# Reading an Antibody Interface on HypA, One Replacement at a Time

The site treated here poses a mixed chemical problem. It offers greasy side chains that want to be covered, but acidic and basic groups sit among them, and a flexible chain end lies at the center. A binder must bury the first kind of surface without stranding the second. The target is the hydrogenase maturation factor HypA from bacteria, a protein that helps deliver nickel to hydrogenase enzymes. The binder is an antibody Fv, a heavy-chain and a light-chain variable domain. All structures and all effects on binding described below come from computer prediction, not from laboratory measurement.

Target sequence: MHEMSITRSIVETVEKEMDRAELTRLDKVRIRVGELTAVEPDVLRFCFETTIKGTRLEGAALDIEEVPLTGRCKDCGNSFRITAFESLCPKCKCTRIERTGGTELDIQSIEAY

Starting design, heavy-chain and light-chain variable domains: VH: DVQLQESGPSLVKPSQTLSLTCSVTGDKKIIPFWSWIRKFPGNRLEYMGYVNLWGSTYYNPSLKSRISITRDTSKNQYYLDLNSVTTEDTATYYCANNDLDYWGQGTLVTVSA VL: DIVLTQSPATLSVTPGNSVSLSCRASQSIVPFLHWYQQKSHESPRLLIKYASQLESGIPSRFSGSGSGTDFTLSINSVETEDFGMYFCQQSLDDPFTFGGGTKLEIK

Backbone model:
Amino acid sequence: MHEMSITRSIVETVEKEMDRAELTRLDKVRIRVGELTAVEPDVLRFCFETTIKGTRLEGAALDIEEVPLTGRCKDCGNSFRITAFESLCPKCKCTRIERTGGTELDIQSIEAY
Amino acid sequence: DVQLQESGPSLVKPSQTLSLTCSVTGDKKIIPFWSWIRKFPGNRLEYMGYVNLWGSTYYNPSLKSRISITRDTSKNQYYLDLNSVTTEDTATYYCANNDLDYWGQGTLVTVSA
Amino acid sequence: DIVLTQSPATLSVTPGNSVSLSCRASQSIVPFLHWYQQKSHESPRLLIKYASQLESGIPSRFSGSGSGTDFTLSINSVETEDFGMYFCQQSLDDPFTFGGGTKLEIK
């Protein structure tokens, strides 16, 4: 539900980086969005498109990499996707799971001139 | 499922600080945004603000100088402080997650001399 | 702030009939409009998110529609458990704002 707040932060950061590098045209922003952020990618894309309309950024693409909630078994080393019903390693049934992905919310790159 | 429970005083005197706690129990689903909402007599709802997983806050401008929202991740608790209360702050206070689909039961706080 | 105006303030209906509740925004907010039900002594319950998306566990007799500034919550064949307050909420701009509510009551 906070996709507009996230979008405003992305745009502000991108514009700041473009100004520092003396760039004037934005083609693409690449971001990572973890499953635990509960961000809806289609809503985030709409927010971005709406926010950049009528600005110098108009026409830029937002490229979203969705990062699943993942874990690694501390006992057997098996890597797997964590779901709401699975708190056990699917291979060895242990409960010692290290979370390895799913909390990401960051800008990976911008493509600007 | 995640369960949210508000706790704190039911009566606060004018000019004092209203302090509430939101305790989270149930499934180990990580919630990236924690919100406070209040409902005044007469059914008016007001979004007060949030704290997120990364430590950033947003405060409604109507409350900006009086409100503080904090968290203690080790206790799975979130806090509201509202300074310098008046009788106009009498309301039922709710904590909720980022999508506003999990709400606490609410706690009525009366501000009276 | 974005103002949400709900109408009517009170809607009386006989169970089994269908109703529509209105929410109007002071500016275009589509699709950032959500609907909640609140019964007496209960917390708000999310029914519809993003104007038309039915929340998991909500009966299919509830539906949402709208565009631009005008939004509608529809309840087909109202049941006795549906009586209570209904609120709309926008998430386009900070702060989030709520409508004044519509009370759905038995006729």

Residue numbers simply count along each chain. On the target, Met1, His2 and Met4 form a soft patch beside Phe46 and Cys47, while Leu36 and Thr37 form a second patch nearby. Glu3, Arg8, Glu35, Glu40 and Asp42 supply the charges. In the starting model, the light chain mostly covers the first patch and the heavy chain reaches across to the second. Each step below is compared with the best design so far, called the reference.

1. The first step makes two replacements in light-chain CDR-L3: glutamate in place of Asp93 and tryptophan in place of Phe96. Asp93 forms a salt bridge with the target's Arg8, and Phe96 packs against the target's Met1 and His2. The pair brings a predicted loss, so the starting design remains the reference. The modelled complex is too uncertain for its new contacts to be read, and the cause stays open.

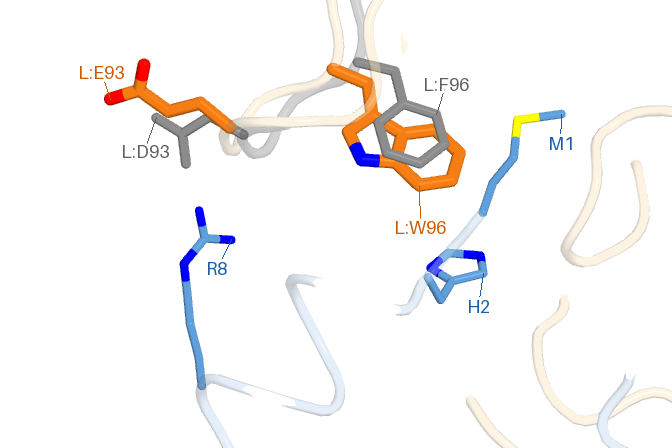
Light-chain Phe96 to tryptophan and Asp93 to glutamate, with the old side chains in gray, the new ones in orange and the target's Met1, His2 and Arg8 in blue. Each close-up shows one of several predicted models, with close polar atoms joined by dashes; the text follows the consensus of the predictions, so the two can differ.

2. This step repeats both of those replacements and adds two more in the light chain: arginine in place of Gln53 in CDR-L2 and phenylalanine in place of Leu92 in CDR-L3. Gln53 has no steady contact with the target. Leu92 packs on the target's Met4, and its backbone hydrogen-bonds to Arg8. The four together are favored by the calculation and become the new reference. Arg53 now forms a salt bridge with the target's Glu40, Phe92 keeps both of Leu92's contacts, and Trp96 still covers Met1 and His2. Glu93, however, hardly meets Arg8. Since step 1 lacked Arg53 and Phe92, one or both probably make the difference, perhaps through added charge pairing or a larger greasy surface.

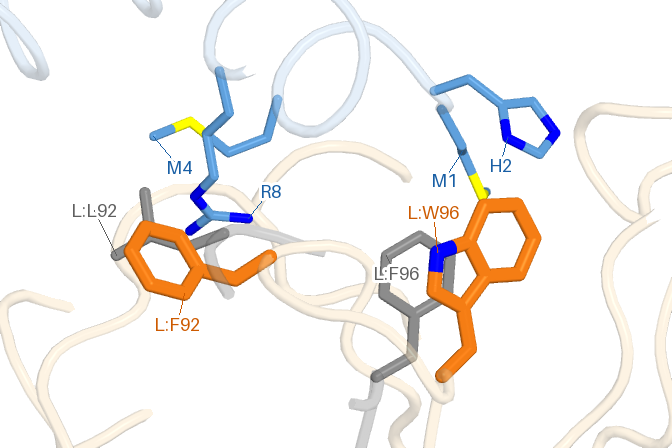
Light-chain Phe96 to tryptophan and Leu92 to phenylalanine, near the target's Met1, His2, Met4 and Arg8.

3. Four heavy-chain replacements come together: threonine in place of Lys28, tyrosine in place of Phe33, aspartate in place of Trp54 and phenylalanine in place of Asp99. Lys28 only grazes the target's Ala84 and Phe85, while Phe33 packs on His2. Trp54, in CDR-H2, covers Leu36 and Thr37 and hydrogen-bonds to the backbone of Thr103. Asp99, in CDR-H3, packs on Met1 and hydrogen-bonds to its backbone, although the like-charged Glu40 is close. The calculation strongly disfavors the set, and the reference stands. No new contacts can be read with confidence. Swapping a broad aromatic for a small charged group at 54 is a plausible contributor, but the four effects cannot be separated.

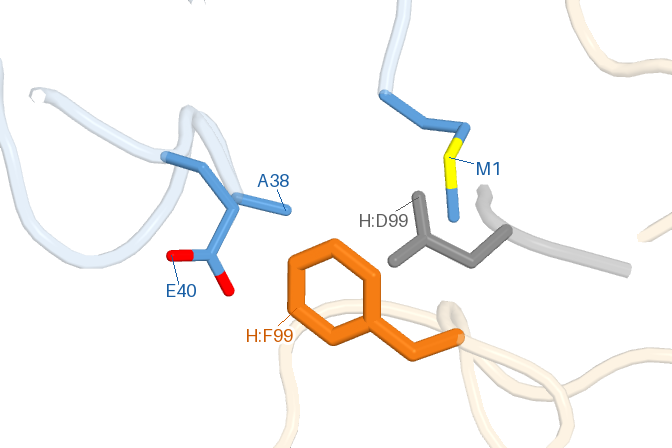
Heavy-chain Asp99 to phenylalanine, beside the target's Met1, Ala38 and Glu40.

4. Here isoleucine goes in place of light-chain Gln89 and leucine in place of light-chain Trp96, both in CDR-L3. Gln89 only brushes the target's Met1; Trp96 packs on Met1 and His2. The result is a predicted loss, and the reference is unchanged. Neither new side chain keeps a steady contact with the target. Heavy-chain Leu100 now packs on Met1, but heavy-chain Asp99 and light-chain Lys49 no longer do. Leucine is smaller than tryptophan and not aromatic, which may be why it fails to hold this patch.

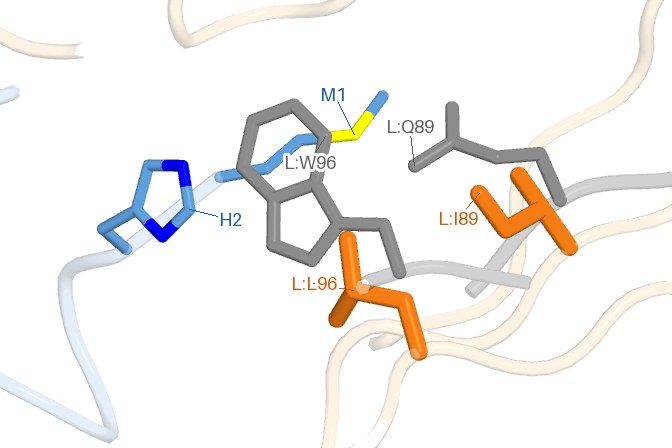
Light-chain Trp96 to leucine and Gln89 to isoleucine, near the target's Met1 and His2.

5. Three replacements fall in heavy-chain CDR-H1: valine in place of Asp27, methionine in place of Pro32 and serine in place of Phe33. A fourth puts asparagine in place of light-chain Phe92. Asp27 has no steady contact. Pro32 packs on the target's Leu36 and Ala38, Phe33 on His2, and Phe92 on Met4, with a backbone hydrogen bond to Arg8. The predicted loss is large, and the reference holds. The new interface cannot be read reliably. Two aromatic side chains give way to small polar ones, a likely but unproven part of the cause.

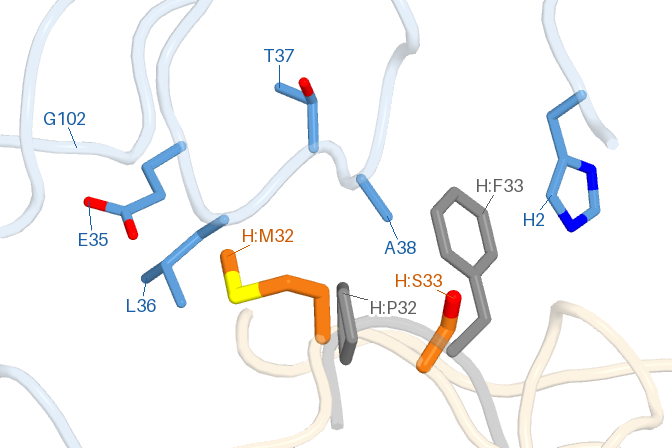
Heavy-chain Pro32 to methionine and Phe33 to serine, laid onto the earlier design's pose near the target's His2, Leu36, Thr37 and Ala38.

6. This step places valine for heavy-chain Ile30, asparagine for heavy-chain Phe33, alanine for light-chain Pro31 and glutamine for light-chain Phe92. Ile30 packs on the target's Leu36, Leu69 and Phe85; Phe33 on His2; Pro31 on Phe46; and Phe92 on Met4, with its backbone bonded to Arg8. Again the calculation disfavors the combination by a wide margin, leaving the reference in place. No dependable contacts emerge. Every replacement is either smaller or more polar than the residue it displaces, so greasy cover is probably lost, though no single position can be blamed.

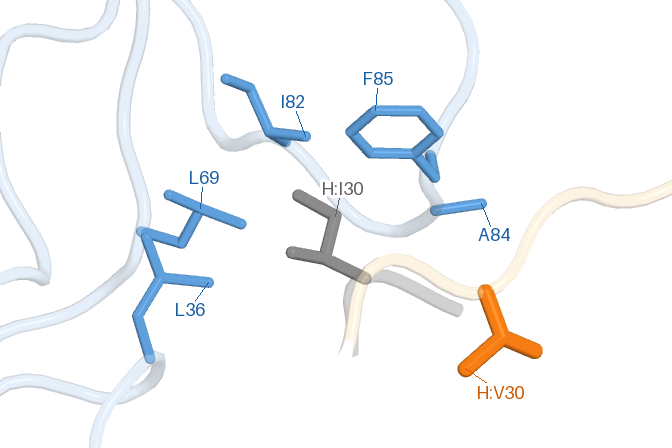
Heavy-chain Ile30 to valine, laid onto the earlier design's pose near the target's Leu36, Leu69, Ile82, Ala84 and Phe85.

7. Two heavy-chain replacements are tried: phenylalanine in place of Asp27 and asparagine in place of Asp99. Asp27 makes no steady contact, whereas Asp99 packs on the target's Met1 and hydrogen-bonds to its backbone, with Glu40 nearby. A large predicted loss follows, and the reference stays. The new pose is too uncertain to interpret. Asparagine is close to aspartate in size but uncharged, so the missing negative charge may matter, even with an acidic neighbor.

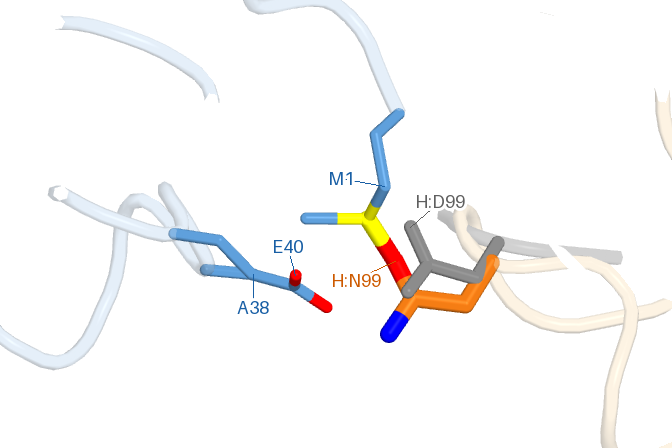
Heavy-chain Asp99 to asparagine, beside the target's Met1, Ala38 and Glu40.

8. Asparagine again stands in place of heavy-chain Asp99, now with arginine in place of heavy-chain Asp27. The old contacts are those of step 7: none that is steady at 27, and Met1 at 99. This version is also strongly disfavored, and the reference does not change. Its contacts are equally unreadable. Since position 27 receives a greasy ring in one step and a positive charge in the other, the shared replacement at 99 is the natural suspect, though neither step tests it alone.

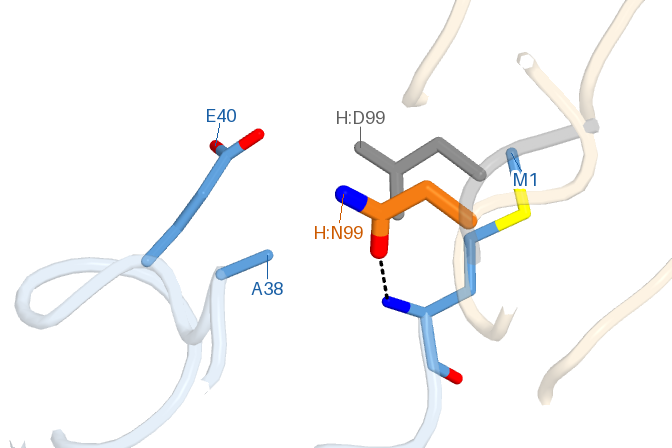
Heavy-chain Asp99 to asparagine in the second pairing, with the target's Met1, Ala38 and Glu40.

9. Tyrosine replaces heavy-chain Phe33, and leucine replaces light-chain Phe32 in CDR-L1. Phe33 packs on the target's His2; Phe32 packs on Met4, Phe46 and Cys47. The pair yields a predicted gain and becomes the reference. Tyr33 keeps the contact with His2. Leu32 keeps Met4 and Cys47, while light-chain Val30 takes over packing on Phe46 and light-chain Arg53 gains a salt bridge with Asp42. The smaller leucine may let its neighbors settle better, but the two replacements are not separated.

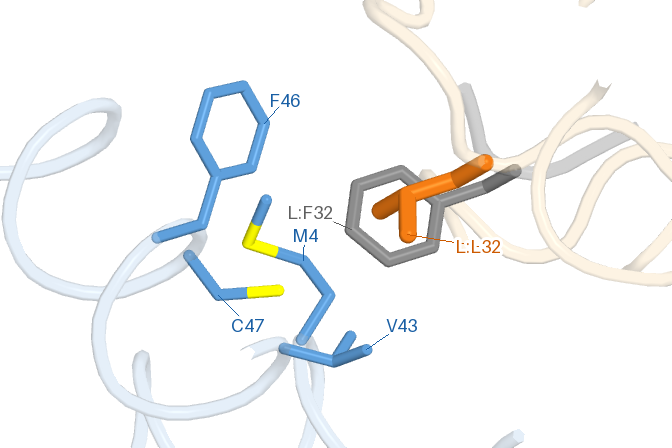
Light-chain Phe32 to leucine, near the target's Met4, Val43, Phe46 and Cys47.

10. Both replacements here lie in heavy-chain CDR-H1: threonine for Lys28 and arginine for Ile30. Lys28 only grazes the target's Phe85, and Ile30 packs on Leu36 and Arg99. The calculation favors the change, which becomes the new reference. Thr28 has no steady contact. Arg30 forms a salt bridge with Glu35, hydrogen-bonds to the backbone of Ile82 and packs on Leu36, Leu69, Thr83 and Ala84. A long side chain with a positive end plausibly suits a spot where greasy surface borders an acid.

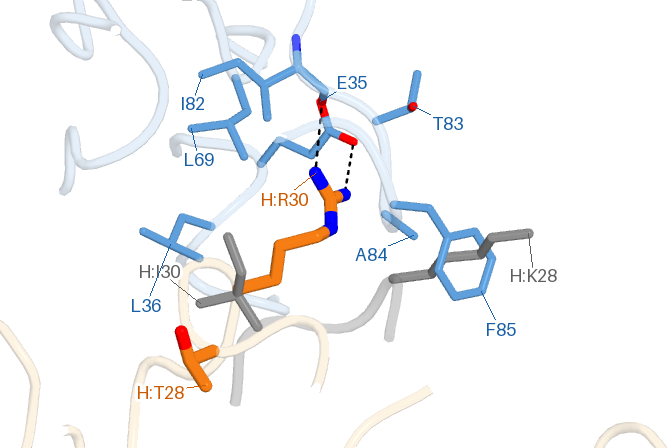
Heavy-chain Ile30 to arginine and Lys28 to threonine, near the target's Glu35, Leu36, Leu69, Ile82, Thr83 and Ala84.

11. Serine goes in place of heavy-chain Arg30, and the light chain receives tryptophan for His34, threonine for Arg53 and threonine for Trp96. Arg30 holds the contacts just described, His34 packs on the target's Met1, Arg53 pairs with Glu40, and Trp96 covers Met1 and His2. The outcome is a large predicted loss; the reference survives. No trustworthy new contacts appear. Two positive charges and a broad aromatic disappear together, which probably hurts, but the shares are unknown.

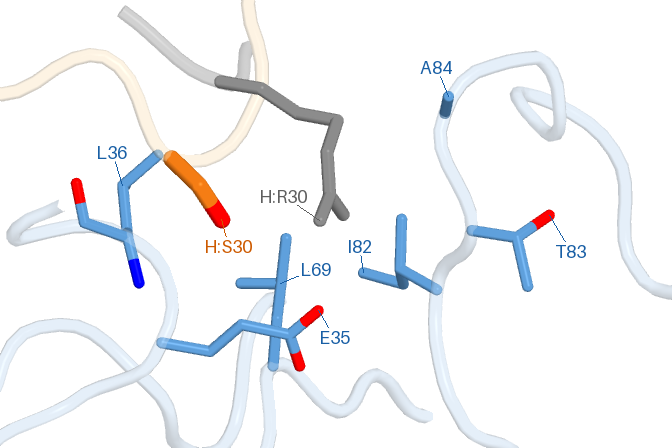
Heavy-chain Arg30 to serine, laid onto the earlier design's pose near the target's Glu35, Leu36, Leu69, Ile82, Thr83 and Ala84.

12. Tyrosine replaces heavy-chain Leu53 in CDR-H2, and threonine replaces light-chain Ser52 in CDR-L2. Leu53 packs on the target's Leu36 and Thr103, while Ser52 has no steady contact. The calculation sees essentially no difference, so the reference is kept. Tyr53 packs on the same two residues and Thr52 still touches nothing steadily, although heavy-chain Trp54 loses its packing on Leu105. Position 53 seems to accept either a greasy or an aromatic side chain.

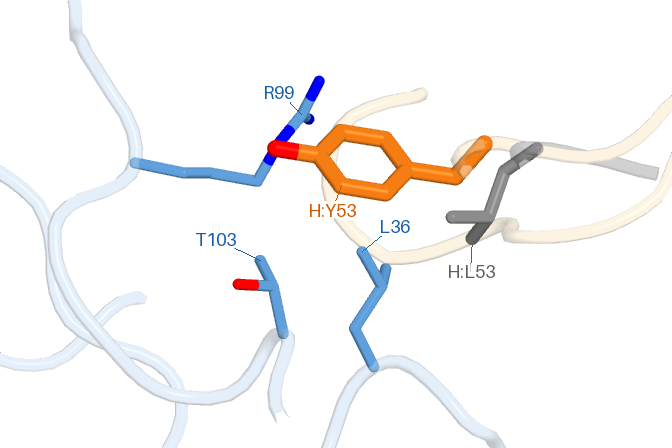
Heavy-chain Leu53 to tyrosine, near the target's Leu36, Arg99 and Thr103.

13. The same tyrosine for heavy-chain Leu53 is now joined by asparagine for heavy-chain Asp99. Leu53 touches the target's Leu36 and Thr103; Asp99 packs on Met1 and hydrogen-bonds to its backbone. This is a predicted loss, and the reference remains. Tyr53 adds packing on Arg99. Asn99 keeps the hydrogen bond but loses the packing on Met1. Because Tyr53 came through step 12 without a penalty, the loss of charge at 99 is the likelier cause.

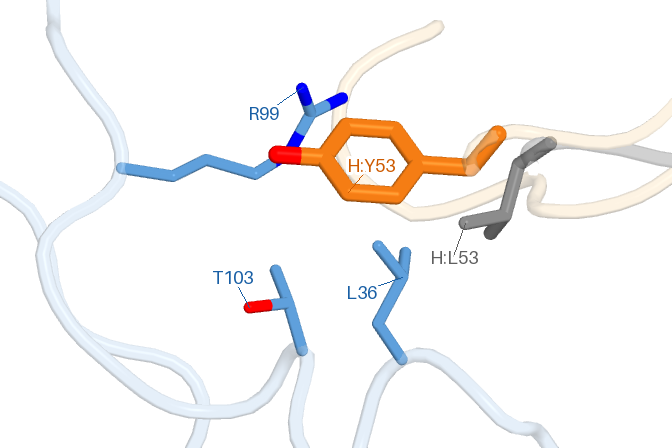
Heavy-chain Leu53 to tyrosine in the second pairing, with the target's Leu36, Arg99 and Thr103.

14. Isoleucine replaces heavy-chain Lys29, alongside tyrosine for heavy-chain Leu53 once more. Lys29 only skims the target's Leu36 and Arg99, and Leu53 packs on Leu36 and Thr103. The prediction is level with the reference, which is retained. Ile29 packs on Ile82, Ile97 and Arg99, and its backbone hydrogen-bonds to Arg99; Tyr53 also reaches Arg99. These extra contacts bring no predicted benefit, and the contacts alone do not explain why.

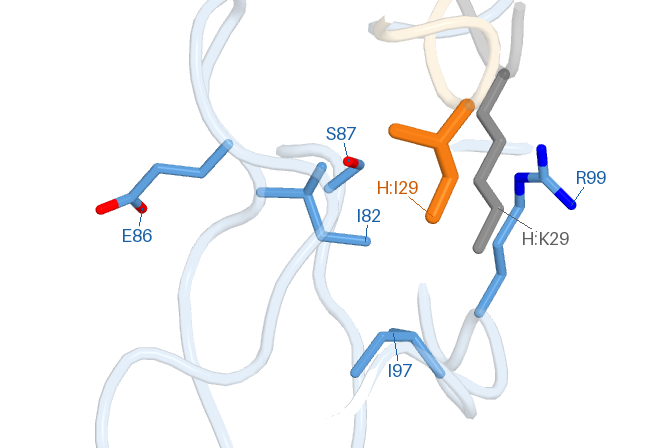
Heavy-chain Lys29 to isoleucine, near the target's Ile82, Ile97 and Arg99.

15. Lysine goes in place of both heavy-chain Arg30 and heavy-chain Tyr33. Arg30 pairs with the target's Glu35, bonds to the backbone of Ile82 and packs on four neighbors, Leu36, Leu69, Thr83 and Ala84; Tyr33 packs on His2. The calculation strongly disfavors the pair, and the reference stands. Lys30 keeps only the salt bridge, while Lys33 still packs on His2. Light-chain Val30 gains Thr50, but heavy-chain Pro32 and Trp54 lose Thr37, and Leu53 loses Thr103. Charge alone apparently does not replace arginine's wider contact, though the change at 33 may share the blame.

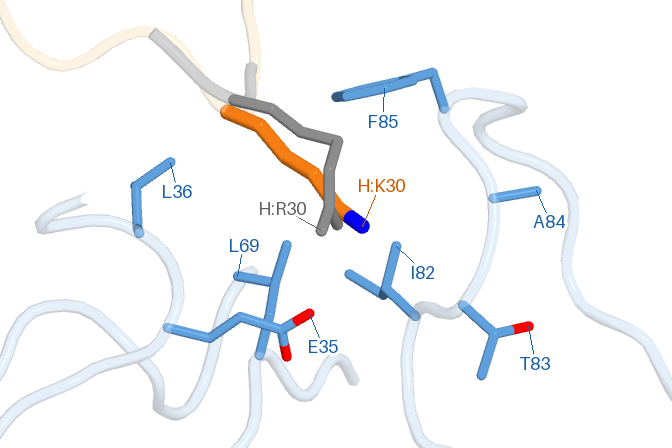
Heavy-chain Arg30 to lysine, near the target's Glu35, Leu36, Leu69, Ile82, Thr83 and Ala84.

The best design overall is therefore the one from step 10, and its predicted improvement over the start is large. It carries Thr28, Arg30 and Tyr33 in the heavy chain, and Leu32, Arg53, Phe92, Glu93 and Trp96 in the light chain.

Final design, heavy-chain and light-chain variable domains: VH: DVQLQESGPSLVKPSQTLSLTCSVTGDTKRIPYWSWIRKFPGNRLEYMGYVNLWGSTYYNPSLKSRISITRDTSKNQYYLDLNSVTTEDTATYYCANNDLDYWGQGTLVTVSA VL: DIVLTQSPATLSVTPGNSVSLSCRASQSIVPLLHWYQQKSHESPRLLIKYASRLESGIPSRFSGSGSGTDFTLSINSVETEDFGMYFCQQSFEDPWTFGGGTKLEIK

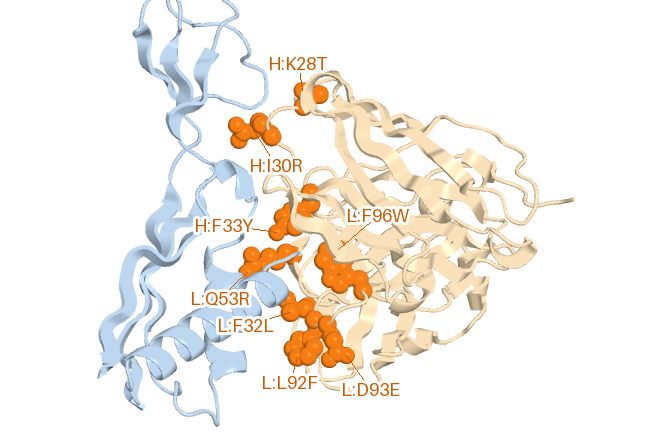
The whole final complex, with the target in pale blue, the binder in pale orange and the side chains that differ from the start shown as orange spheres.

What does this target want from a binder? Around the target's Met1 and His2, the predictions favor aromatic cover from light-chain Trp96 and heavy-chain Tyr33; smaller or non-aromatic stand-ins appear only in losing combinations. Heavy-chain Asp99 should stay aspartate, since every set that changes it loses, even when asparagine keeps the hydrogen bond. At heavy-chain 30, a long, positively charged arginine serves both Glu35 and the greasy surface around Leu36; valine, serine and lysine all occur in sets that lose heavily. Light-chain 92 calls for a greasy side chain over Met4, with asparagine and glutamine under suspicion, and light-chain Arg53 offers a partner for the acids Glu40 and Asp42. Heavy-chain Pro32 and Trp54 cover Leu36 and Thr37 and are best left alone, although their replacements were never tested singly. Heavy-chain 53 is more forgiving. The main things to avoid are small polar groups where greasy cover is needed and the removal of charges that already have a role.